Shaping a minibinder against a Pseudomonas YfbU family protein

A tryptophan sits in a loop near the end of the target, a YfbU family protein from Pseudomonas, offering a broad ring for a binder to lean on. The starting design is a minibinder of 93 residues. Every structure here is computed, and each effect reflects how a model rates the interface, with nothing measured.

Target sequence: MEFTNEQKLIVALLTEIHKELDIENGLDPEFIQDKVSSGNTWALRWKYPGLFQDSVEPPENVKFVADVLDLWERLEQSHAALNQEGIATLNTLSQMGERVRFPGFDGNGSDYDGYSIARIMIEELERWSTFRGRDLNAHMPMADAYRRMLNASQSLGKGHWDYEFSVEEMAEILNAWIHPDNR

Starting binder: MKIRKKVKKQIKKIIKKYDENNGYVSVYDLRKLFQYLKKFVKELEEKKEDKYIAQQAKILMEKLKEKLPGKGSYDSVDAEELQDEIEKILKMV

Predicted complex (target, then binder):
Amino acid sequence: MEFTNEQKLIVALLTEIHKELDIENGLDPEFIQDKVSSGNTWALRWKYPGLFQDSVEPPENVKFVADVLDLWERLEQSHAALNQEGIATLNTLSQMGERVRFPGFDGNGSDYDGYSIARIMIEELERWSTFRGRDLNAHMPMADAYRRMLNASQSLGKGHWDYEFSVEEMAEILNAWIHPDNR
Amino acid sequence: MKIRKKVKKQIKKIIKKYDENNGYVSVYDLRKLFQYLKKFVKELEEKKEDKYIAQQAKILMEKLKEKLPGKGSYDSVDAEELQDEIEKILKMV
Repeated sequence: MEFTNEQKLIVALLTEIHKELDIENGLDPEFIQDKVSSGNTWALRWKYPGLFQDSVEPPENVKFVADVLDLWERLEQSHAALNQEGIATLNTLSQMGERVRFPGFDGNGSDYDGYSIARIMIEELERWSTFRGRDLNAHMPMADAYRRMLNASQSLGKGHWDYEFSVEEMAEILNAWIHPDNR
Repeated sequence: MKIRKKVKKQIKKIIKKYDENNGYVSVYDLRKLFQYLKKFVKELEEKKEDKYIAQQAKILMEKLKEKLPGKGSYDSVDAEELQDEIEKILKMV
């Protein structure tokens, strides 16, 4: 969904009027104005699905962030379900076994779109709420590592309904975090 | 018992979103419900408790599989056909 500059101006004026009139109709004028002006219009569809009936795929970077958040939620929940024996096994299978905590996206660099998108999903759209209140800034580029981890996860061949990872599956995904040259 | 509370909380969230959005609920929220129901059924069967609730939860899980897109979409779907089963489970948990 893209807005022309003229449409953005109209939305800005209408949302200011809506806000000043304190209309209670289920729409948040500040959210709408911000997402239209910033170009994050995918978030309008996610917040107000009853208004947008057309099936439109989100931008590629939005899908990537959602896939990463889903992967890390699954990793953290699977790790939290491990007993001490499972944790010890994971640590023998992967150098990253003690680092099963979502690092975030780089807030100051090439991942900036990812950092901003993740904050919208978690803080404004009530998705992946396990990450709410965390510092989502990794302070380093993470996108290439996350793409390798997602590829490893896809190679497992799990269906959409197989949420939990085994220790071996977690290790394979976590090992993909490590750049191939450093293995 | 913690999983029972997670099922209840997730269902209440879904009902609220359903009411706010003319029957539309995110695939994300429905997939979370499926995941919680799966754990709930597993615990009930291991403890050999509440066989009727476990059966009804399995029915809802199958309906979720039939209605949700298989391609991992994060979009939203019309949840009208799920409403009765979701409310039924809410009364049991």

That tryptophan is Trp161. Each trial changes the running best, at first the starting design, and is compared with it. Mutated residues always belong to the binder, and the partners they touch to the target.

Q: The first trial makes Ser26 to Ala, Arg31 to Phe, Lys32 to Met and Lys65 to Glu. Ser26 grazes Arg127, Arg31 and Lys65 rest on Trp161, and Lys32 forms a salt bridge with Glu73. What happens?

A: The predicted effect is negative. Phe31 and Met32 reach Tyr163, and Phe31 and Glu65 stay on Trp161, but the salt bridge goes. Removing so much positive charge may suit this acidic surface poorly.

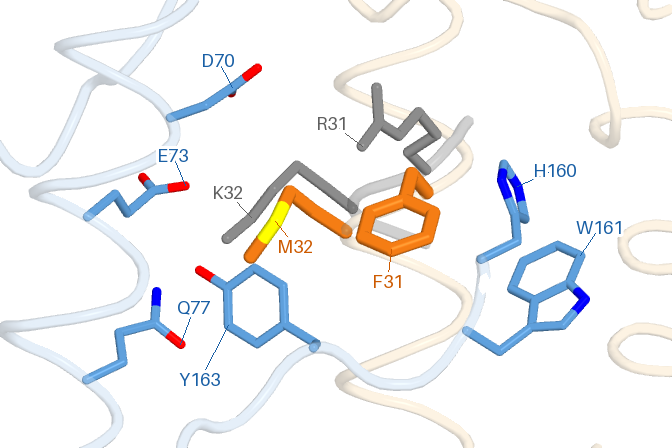
Arg31 to Phe and Lys32 to Met near target Glu73, Trp161 and Tyr163, with old side chains gray, new ones orange and target residues blue. Dashes in these pictures mark polar contacts in a single prediction; the discussion ignores those that don't recur across predictions.

Q: Tyr28, in the second helix, hydrogen bonds to Glu73 and the Trp128 backbone and lies against Arg127 and Trp128. Phe34 touches Trp161, Gln35 touches Tyr163, and Gly70 skims His160. What of Tyr28 to Ala, Phe34 to Trp, Gln35 to Asp and Gly70 to Tyr?

A: The predicted effect is strongly negative. Ala28 has no lasting contact, while the other three keep their partners. Losing both ring and hydroxyl at 28 is the likeliest cause.

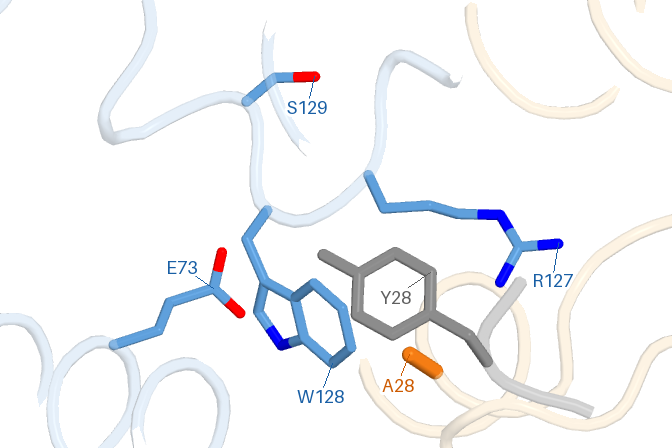
Tyr28 to Ala beside target Glu73, Arg127 and Trp128.

Q: Lys17, in the first helix, pairs with Glu126, Asn22 has no regular partner, and Ser26 grazes Arg127. How do Lys17 to Glu, Asn22 to Phe and Ser26 to Val fare?

A: The predicted effect is neutral, and the running best stays. Glu17 pairs with Arg127 instead, Phe22 meets Gly50, and Val26 touches Trp46, Pro49 and Arg127. Contacts lost by binder Tyr24 and Ser76 may offset these gains.

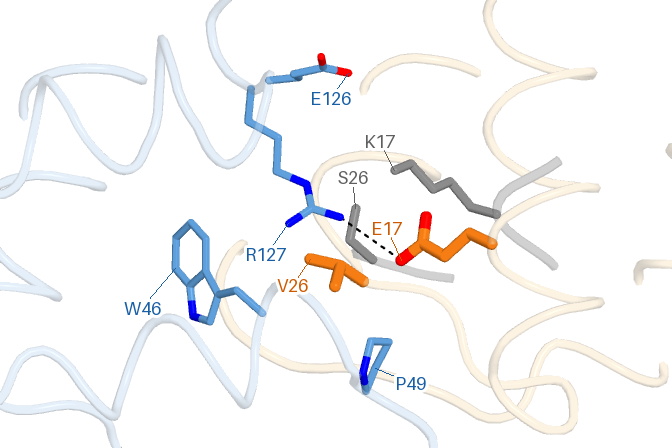
Ser26 to Val and Lys17 to Glu with target Trp46, Pro49, Glu126 and Arg127.

Q: Suppose Lys17 to Glu comes with Lys65 to Glu and Lys71 to Ser. These lysines pair with Glu126, lean on Trp161 and brush His160, respectively. What follows?

A: Here the predicted effect is negative. Glu17 finds no partner, and the other contacts persist. The lost salt bridge, or the general shift toward negative charge, could be responsible.

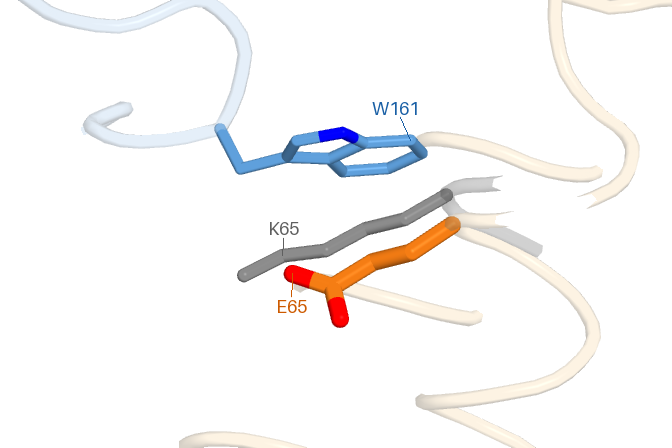
Lys65 to Glu beside target Trp161.

Q: Tyr74, in a binder loop, lies against Trp46, Ala66, Asp67 and Trp128 and hydrogen bonds to Asp67. Tyr28 holds Glu73 and Trp128, and Leu64 skims Trp161. What do Tyr28 to Ile, Leu64 to Arg and Tyr74 to Phe do?

A: Their predicted effect is strongly negative. The binder can no longer be placed reliably, so new contacts are unknown. Both tyrosine hydroxyls are gone, which may remove anchors to the target's acids.

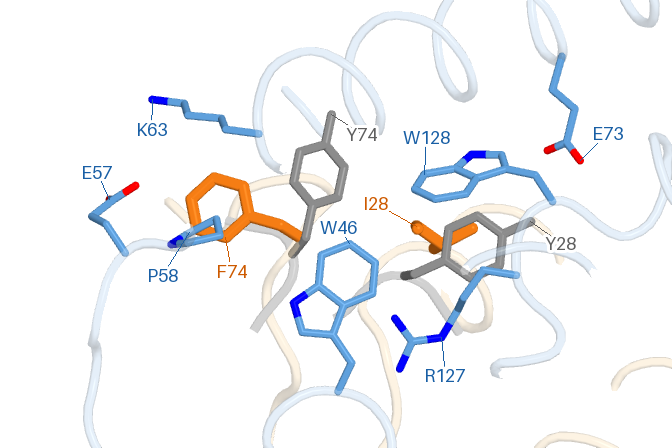
Tyr74 to Phe and Tyr28 to Ile with target Trp46, Lys63, Glu73 and Trp128.

Q: What about Lys17 to Asn, Asn21 to Ser and Asp75 to Glu? Lys17 pairs with Glu126, Asn21 sits on Pro49, and Asp75 lightly touches Ser55 and Val56.

A: This gives a negative predicted effect. Ser21 keeps Pro49 and Glu75 only brushes Trp46 and Pro58. Asn17 loses its partner, apparently without compensation.

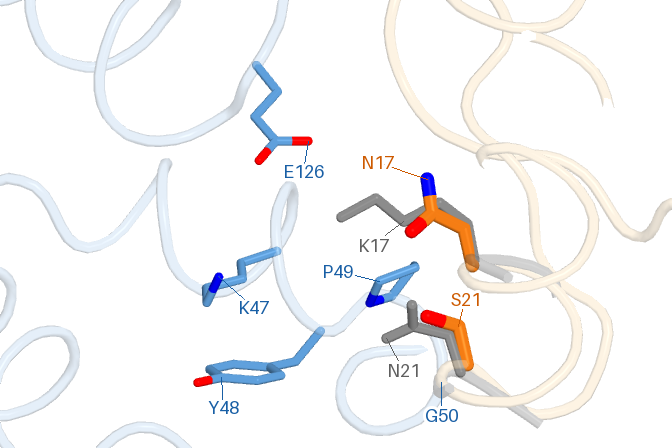
Asn21 to Ser and Lys17 to Asn near target Pro49, Gly50 and Glu126.

Q: Tyr24, on the first strand, covers Pro49 and Gly50. Among loop residues, Asn22 is free, Leu68 touches Trp161 and Gly70 skims His160. How do Asn22 to Gly, Tyr24 to Trp, Leu68 to Phe and Gly70 to Ser turn out?

A: The predicted effect is positive, and all four carry forward. Trp24 extends to Gln53, the Phe68 backbone hydrogen bonds to Trp161, and binder Arg31 gains a bond to the His160 backbone. Gly22 and Ser70 make no consistent contact. Wider ring coverage and a better seated loop plausibly help.

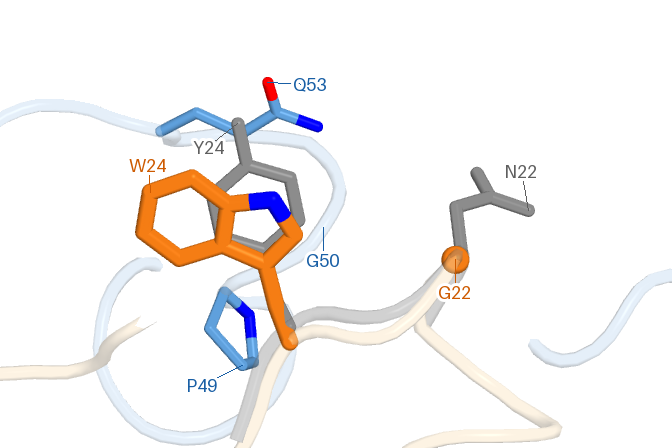
Tyr24 to Trp and Asn22 to Gly by target Pro49, Gly50 and Gln53.

Q: Tyr74 now lies on Trp46, Pro58 and Lys63, the Lys71 backbone bonds to His160, Leu64 touches Trp161, and Leu30 grazes it. What comes of Leu30 to Ala, Leu64 to Met, Lys71 to Glu and Tyr74 to Asp?

A: The predicted effect is negative. Ala30 and Asp74 lose touch, Met64 and Glu71 make only glancing contacts, and binder Arg31 loses its salt bridge to target Asp70. A short acid probably cannot fill the ring's place.

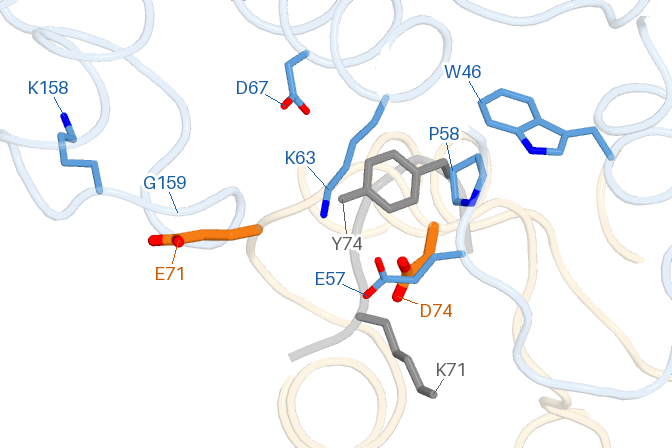
Tyr74 to Asp and Lys71 to Glu with target Trp46, Pro58, Lys63 and Gly159.

Q: Ser26 grazes Arg127, Lys65 leans on Trp161, and Ser73 skims Asp70, Trp128 and His160. What results from Ser26 to Trp, Lys65 to Leu and Ser73 to Lys?

A: The predicted effect comes out negative. Yet Trp26 settles on Trp46 and Arg127, Leu65 keeps Trp161, and Lys73 forms a salt bridge with Asp67. These contacts do not explain the result.

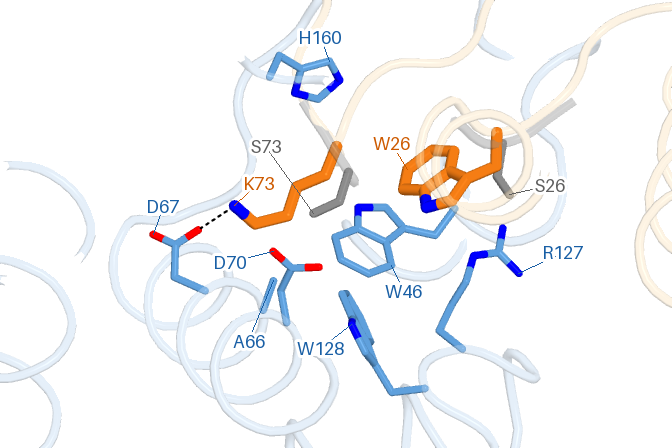
Ser73 to Lys and Ser26 to Trp with target Trp46, Asp67, Asp70 and Arg127.

Q: Trp24 covers Pro49, Gly50 and Gln53. Arg31 pairs with Asp70 and lies along His160 and Trp161, and Lys32 pairs with Glu73. What if we make Trp24 to Gly, Arg31 to Met and Lys32 to Ala?

A: A large negative effect is predicted. Met31 still touches His160 and Trp161, but both salt bridges vanish, Gly24 hardly reaches the target, and binder Tyr28 loses its bond to Glu73. Weakening separate patches together probably explains the size.

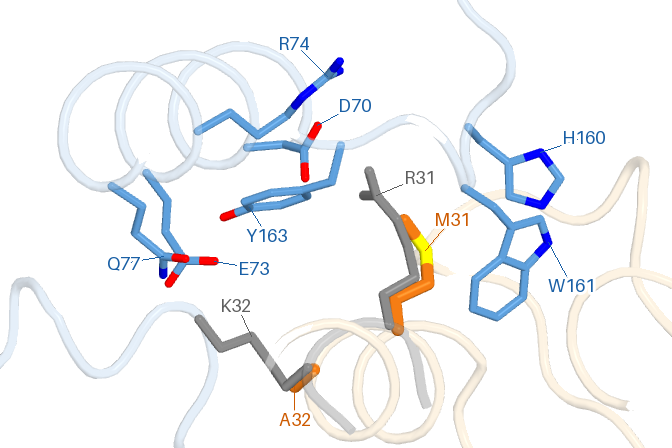
Arg31 to Met and Lys32 to Ala near target Asp70, Glu73, His160 and Trp161.

Q: Lys17 pairs with Glu126, Asn21 touches Pro49 and bonds to the Gly50 backbone, and Leu30 grazes Trp161. How about Lys17 to His, Asn21 to Ser and Leu30 to Val?

A: The predicted effect is negative. His17 hydrogen bonds to Glu126 and Val30 meets Trp161, but Ser21 drops the Gly50 bond, and binder Leu64 and Phe68 lose contacts with Trp161. Those losses may outweigh the gains.

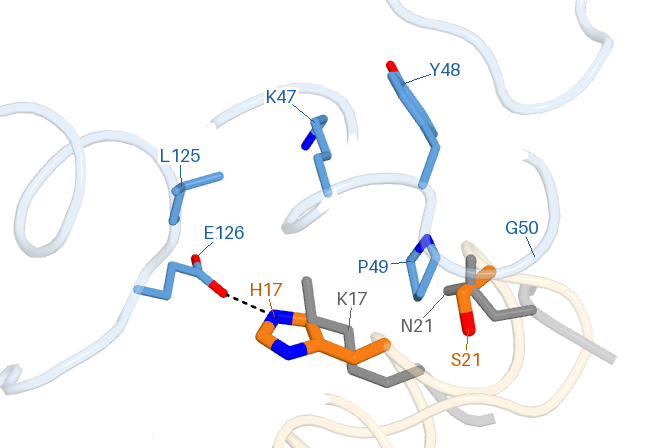
Asn21 to Ser and Lys17 to His near target Pro49, Gly50 and Glu126.

Q: Lys32 pairs with Glu73, while Lys39, further along the second helix, and Ile53, in the third, have no regular partners. What do Lys32 to Met, Lys39 to Trp and Ile53 to Leu bring?

A: They bring a positive predicted effect and join the running best. Met32 lies against Glu73 and Tyr163, Trp39 rests on Tyr163 and hydrogen bonds to Glu164, and Leu53 stays clear. Covering the tyrosine ring seems to repay the lost salt bridge, which suggests that the first trial's trouble lay in its other mutations.

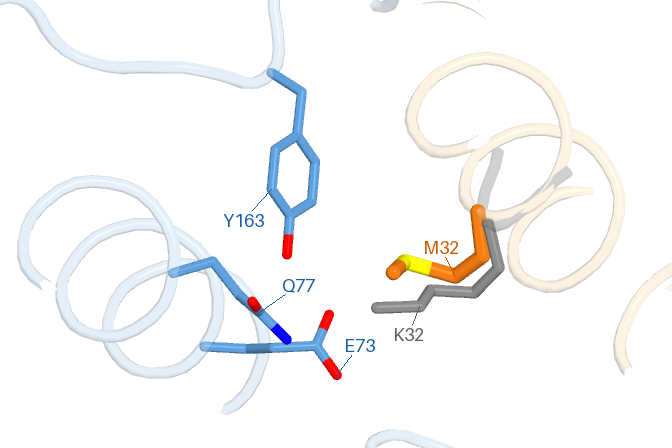
Lys32 to Met beside target Glu73, Gln77 and Tyr163.

Q: Phe34 touches Trp161, Gln35 touches Tyr163 and bonds to Glu164, and Asp75 brushes Ser55. Where do Phe34 to His, Gln35 to Pro and Asp75 to Tyr lead?

A: The predicted effect is positive, and all three are kept. His34 and Pro35 retain their aromatic partners, and Tyr75 spreads over Ser55, Val56 and Glu57. The binder shifts: its Tyr28 gains target Asp70 and its Trp24 gains Asp54, while its Lys17 leaves Glu126. Replacing an acid with a ring beside this acidic loop may help, though the shift blurs the credit.

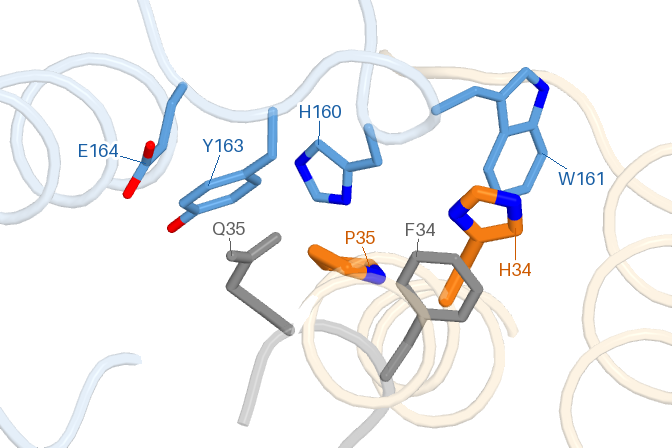
Gln35 to Pro and Phe34 to His by target Trp161, Tyr163 and Glu164.

Q: Arg31 bonds to His160 and lies on Trp161, which Leu64 skims. Tyr74 nestles among Trp46, Pro58, Lys63, Ala66, Asp67 and Trp128, hydrogen bonding to Asp67. What happens with Arg31 to Leu, Leu64 to Met and Tyr74 to Phe?

A: The predicted effect is large and negative. Leu31 and Met64 touch Trp161, but Leu31 loses His160, and Phe74 loses Asp67 and Trp128. Nonpolar bulk alone seems insufficient at one or both positions.

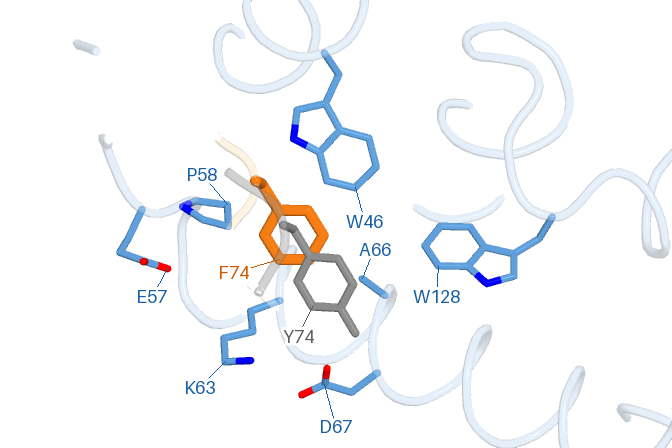
Tyr74 to Phe among target Trp46, Pro58, Lys63, Asp67 and Trp128.

Q: Consider Arg31 to Gln, Pro69 to Ser and Ser73 to Thr. Arg31 bonds to His160, while Pro69 grazes Trp161 and Ser73 grazes Glu57. Which way does it go?

A: The predicted effect is strongly negative. Gln31 touches His160 and Trp161 without the hydrogen bond, Ser69 meets Trp161, Thr73 skims His160, and binder Tyr28 leaves target Asp70. Arginine's charge and reach may matter, as may proline's stiffening of the loop.

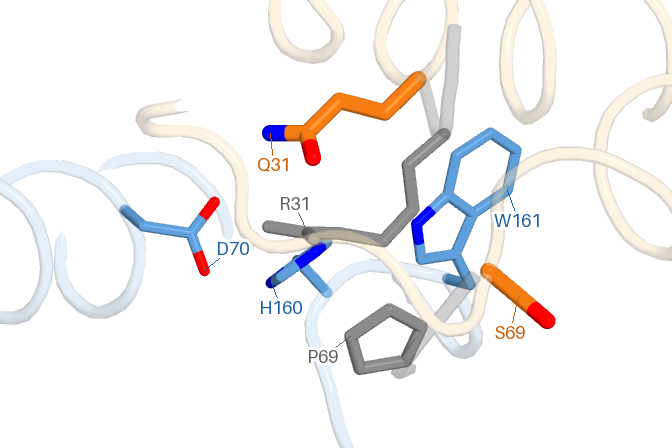
Arg31 to Gln and Pro69 to Ser near target Asp70, His160 and Trp161.

Q: Val7 has no partner, Lys65 leans on Trp161, Pro69 grazes it, and Lys71 touches Gly159. What follows from Val7 to Ala, Lys65 to Glu, Pro69 to Glu and Lys71 to Leu?

A: A strongly negative effect is predicted. The binder moves, and of these four only Glu65 touches the target, still at Trp161. Added negative charge and a looser loop could both unseat it.

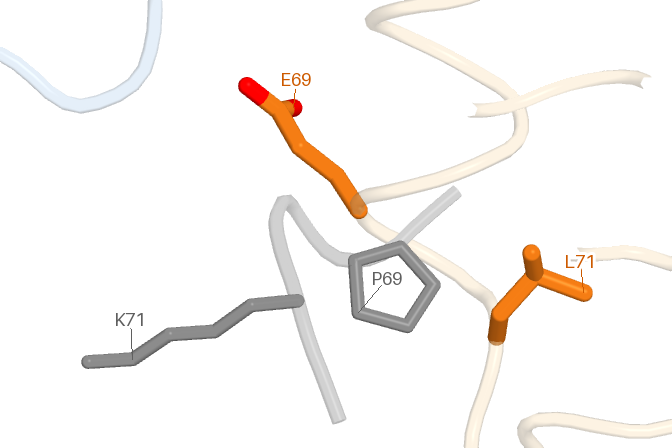
Lys71 to Leu and Pro69 to Glu, with the old binder laid onto the new pose and no target residue close enough to draw.

The overall best emerges from the trial of Phe34 to His, Gln35 to Pro and Asp75 to Tyr, and carries both earlier sets of accepted mutations. It is predicted to be far better than the start, with a confidently modelled interface.

Final binder: MKIRKKVKKQIKKIIKKYDENGGWVSVYDLRMLHPYLKWFVKELEEKKEDKYLAQQAKILMEKLKEKFPSKGSYYSVDAEELQDEIEKILKMV

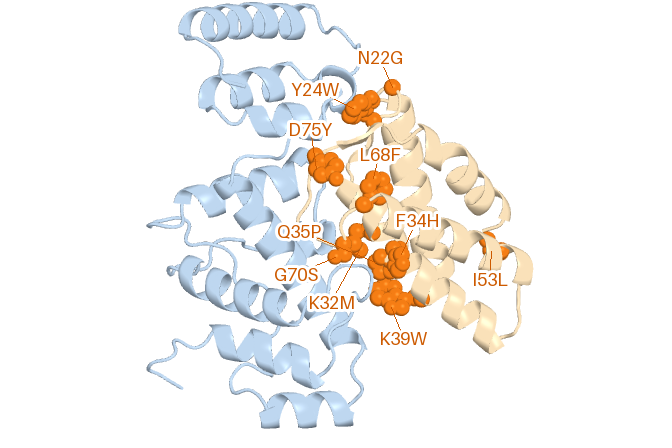
The whole final complex, target pale blue and binder pale orange, with side chains that differ from the start as orange spheres.

What does this target want? Mutations always come in groups, so each preference is an inference. The predictions favor binder tyrosines at 28 and 74, with rings against target Trp128 and hydrogen bonds to the nearby acids Asp67, Asp70 and Glu73. They favor binder Arg31 and Lys65 around the target's His160 and Trp161, and large rings at the edges: binder Trp24 on Pro49, Tyr75 along Ser55 to Glu57, and Trp39 with Met32 on Tyr163. The first helix's salt bridge to target Glu126 appears dispensable. The predictions disfavor shrinking the rings, stripping the tyrosine hydroxyls, replacing Arg31, and adding acids at binder positions 65, 69, 71 or 74.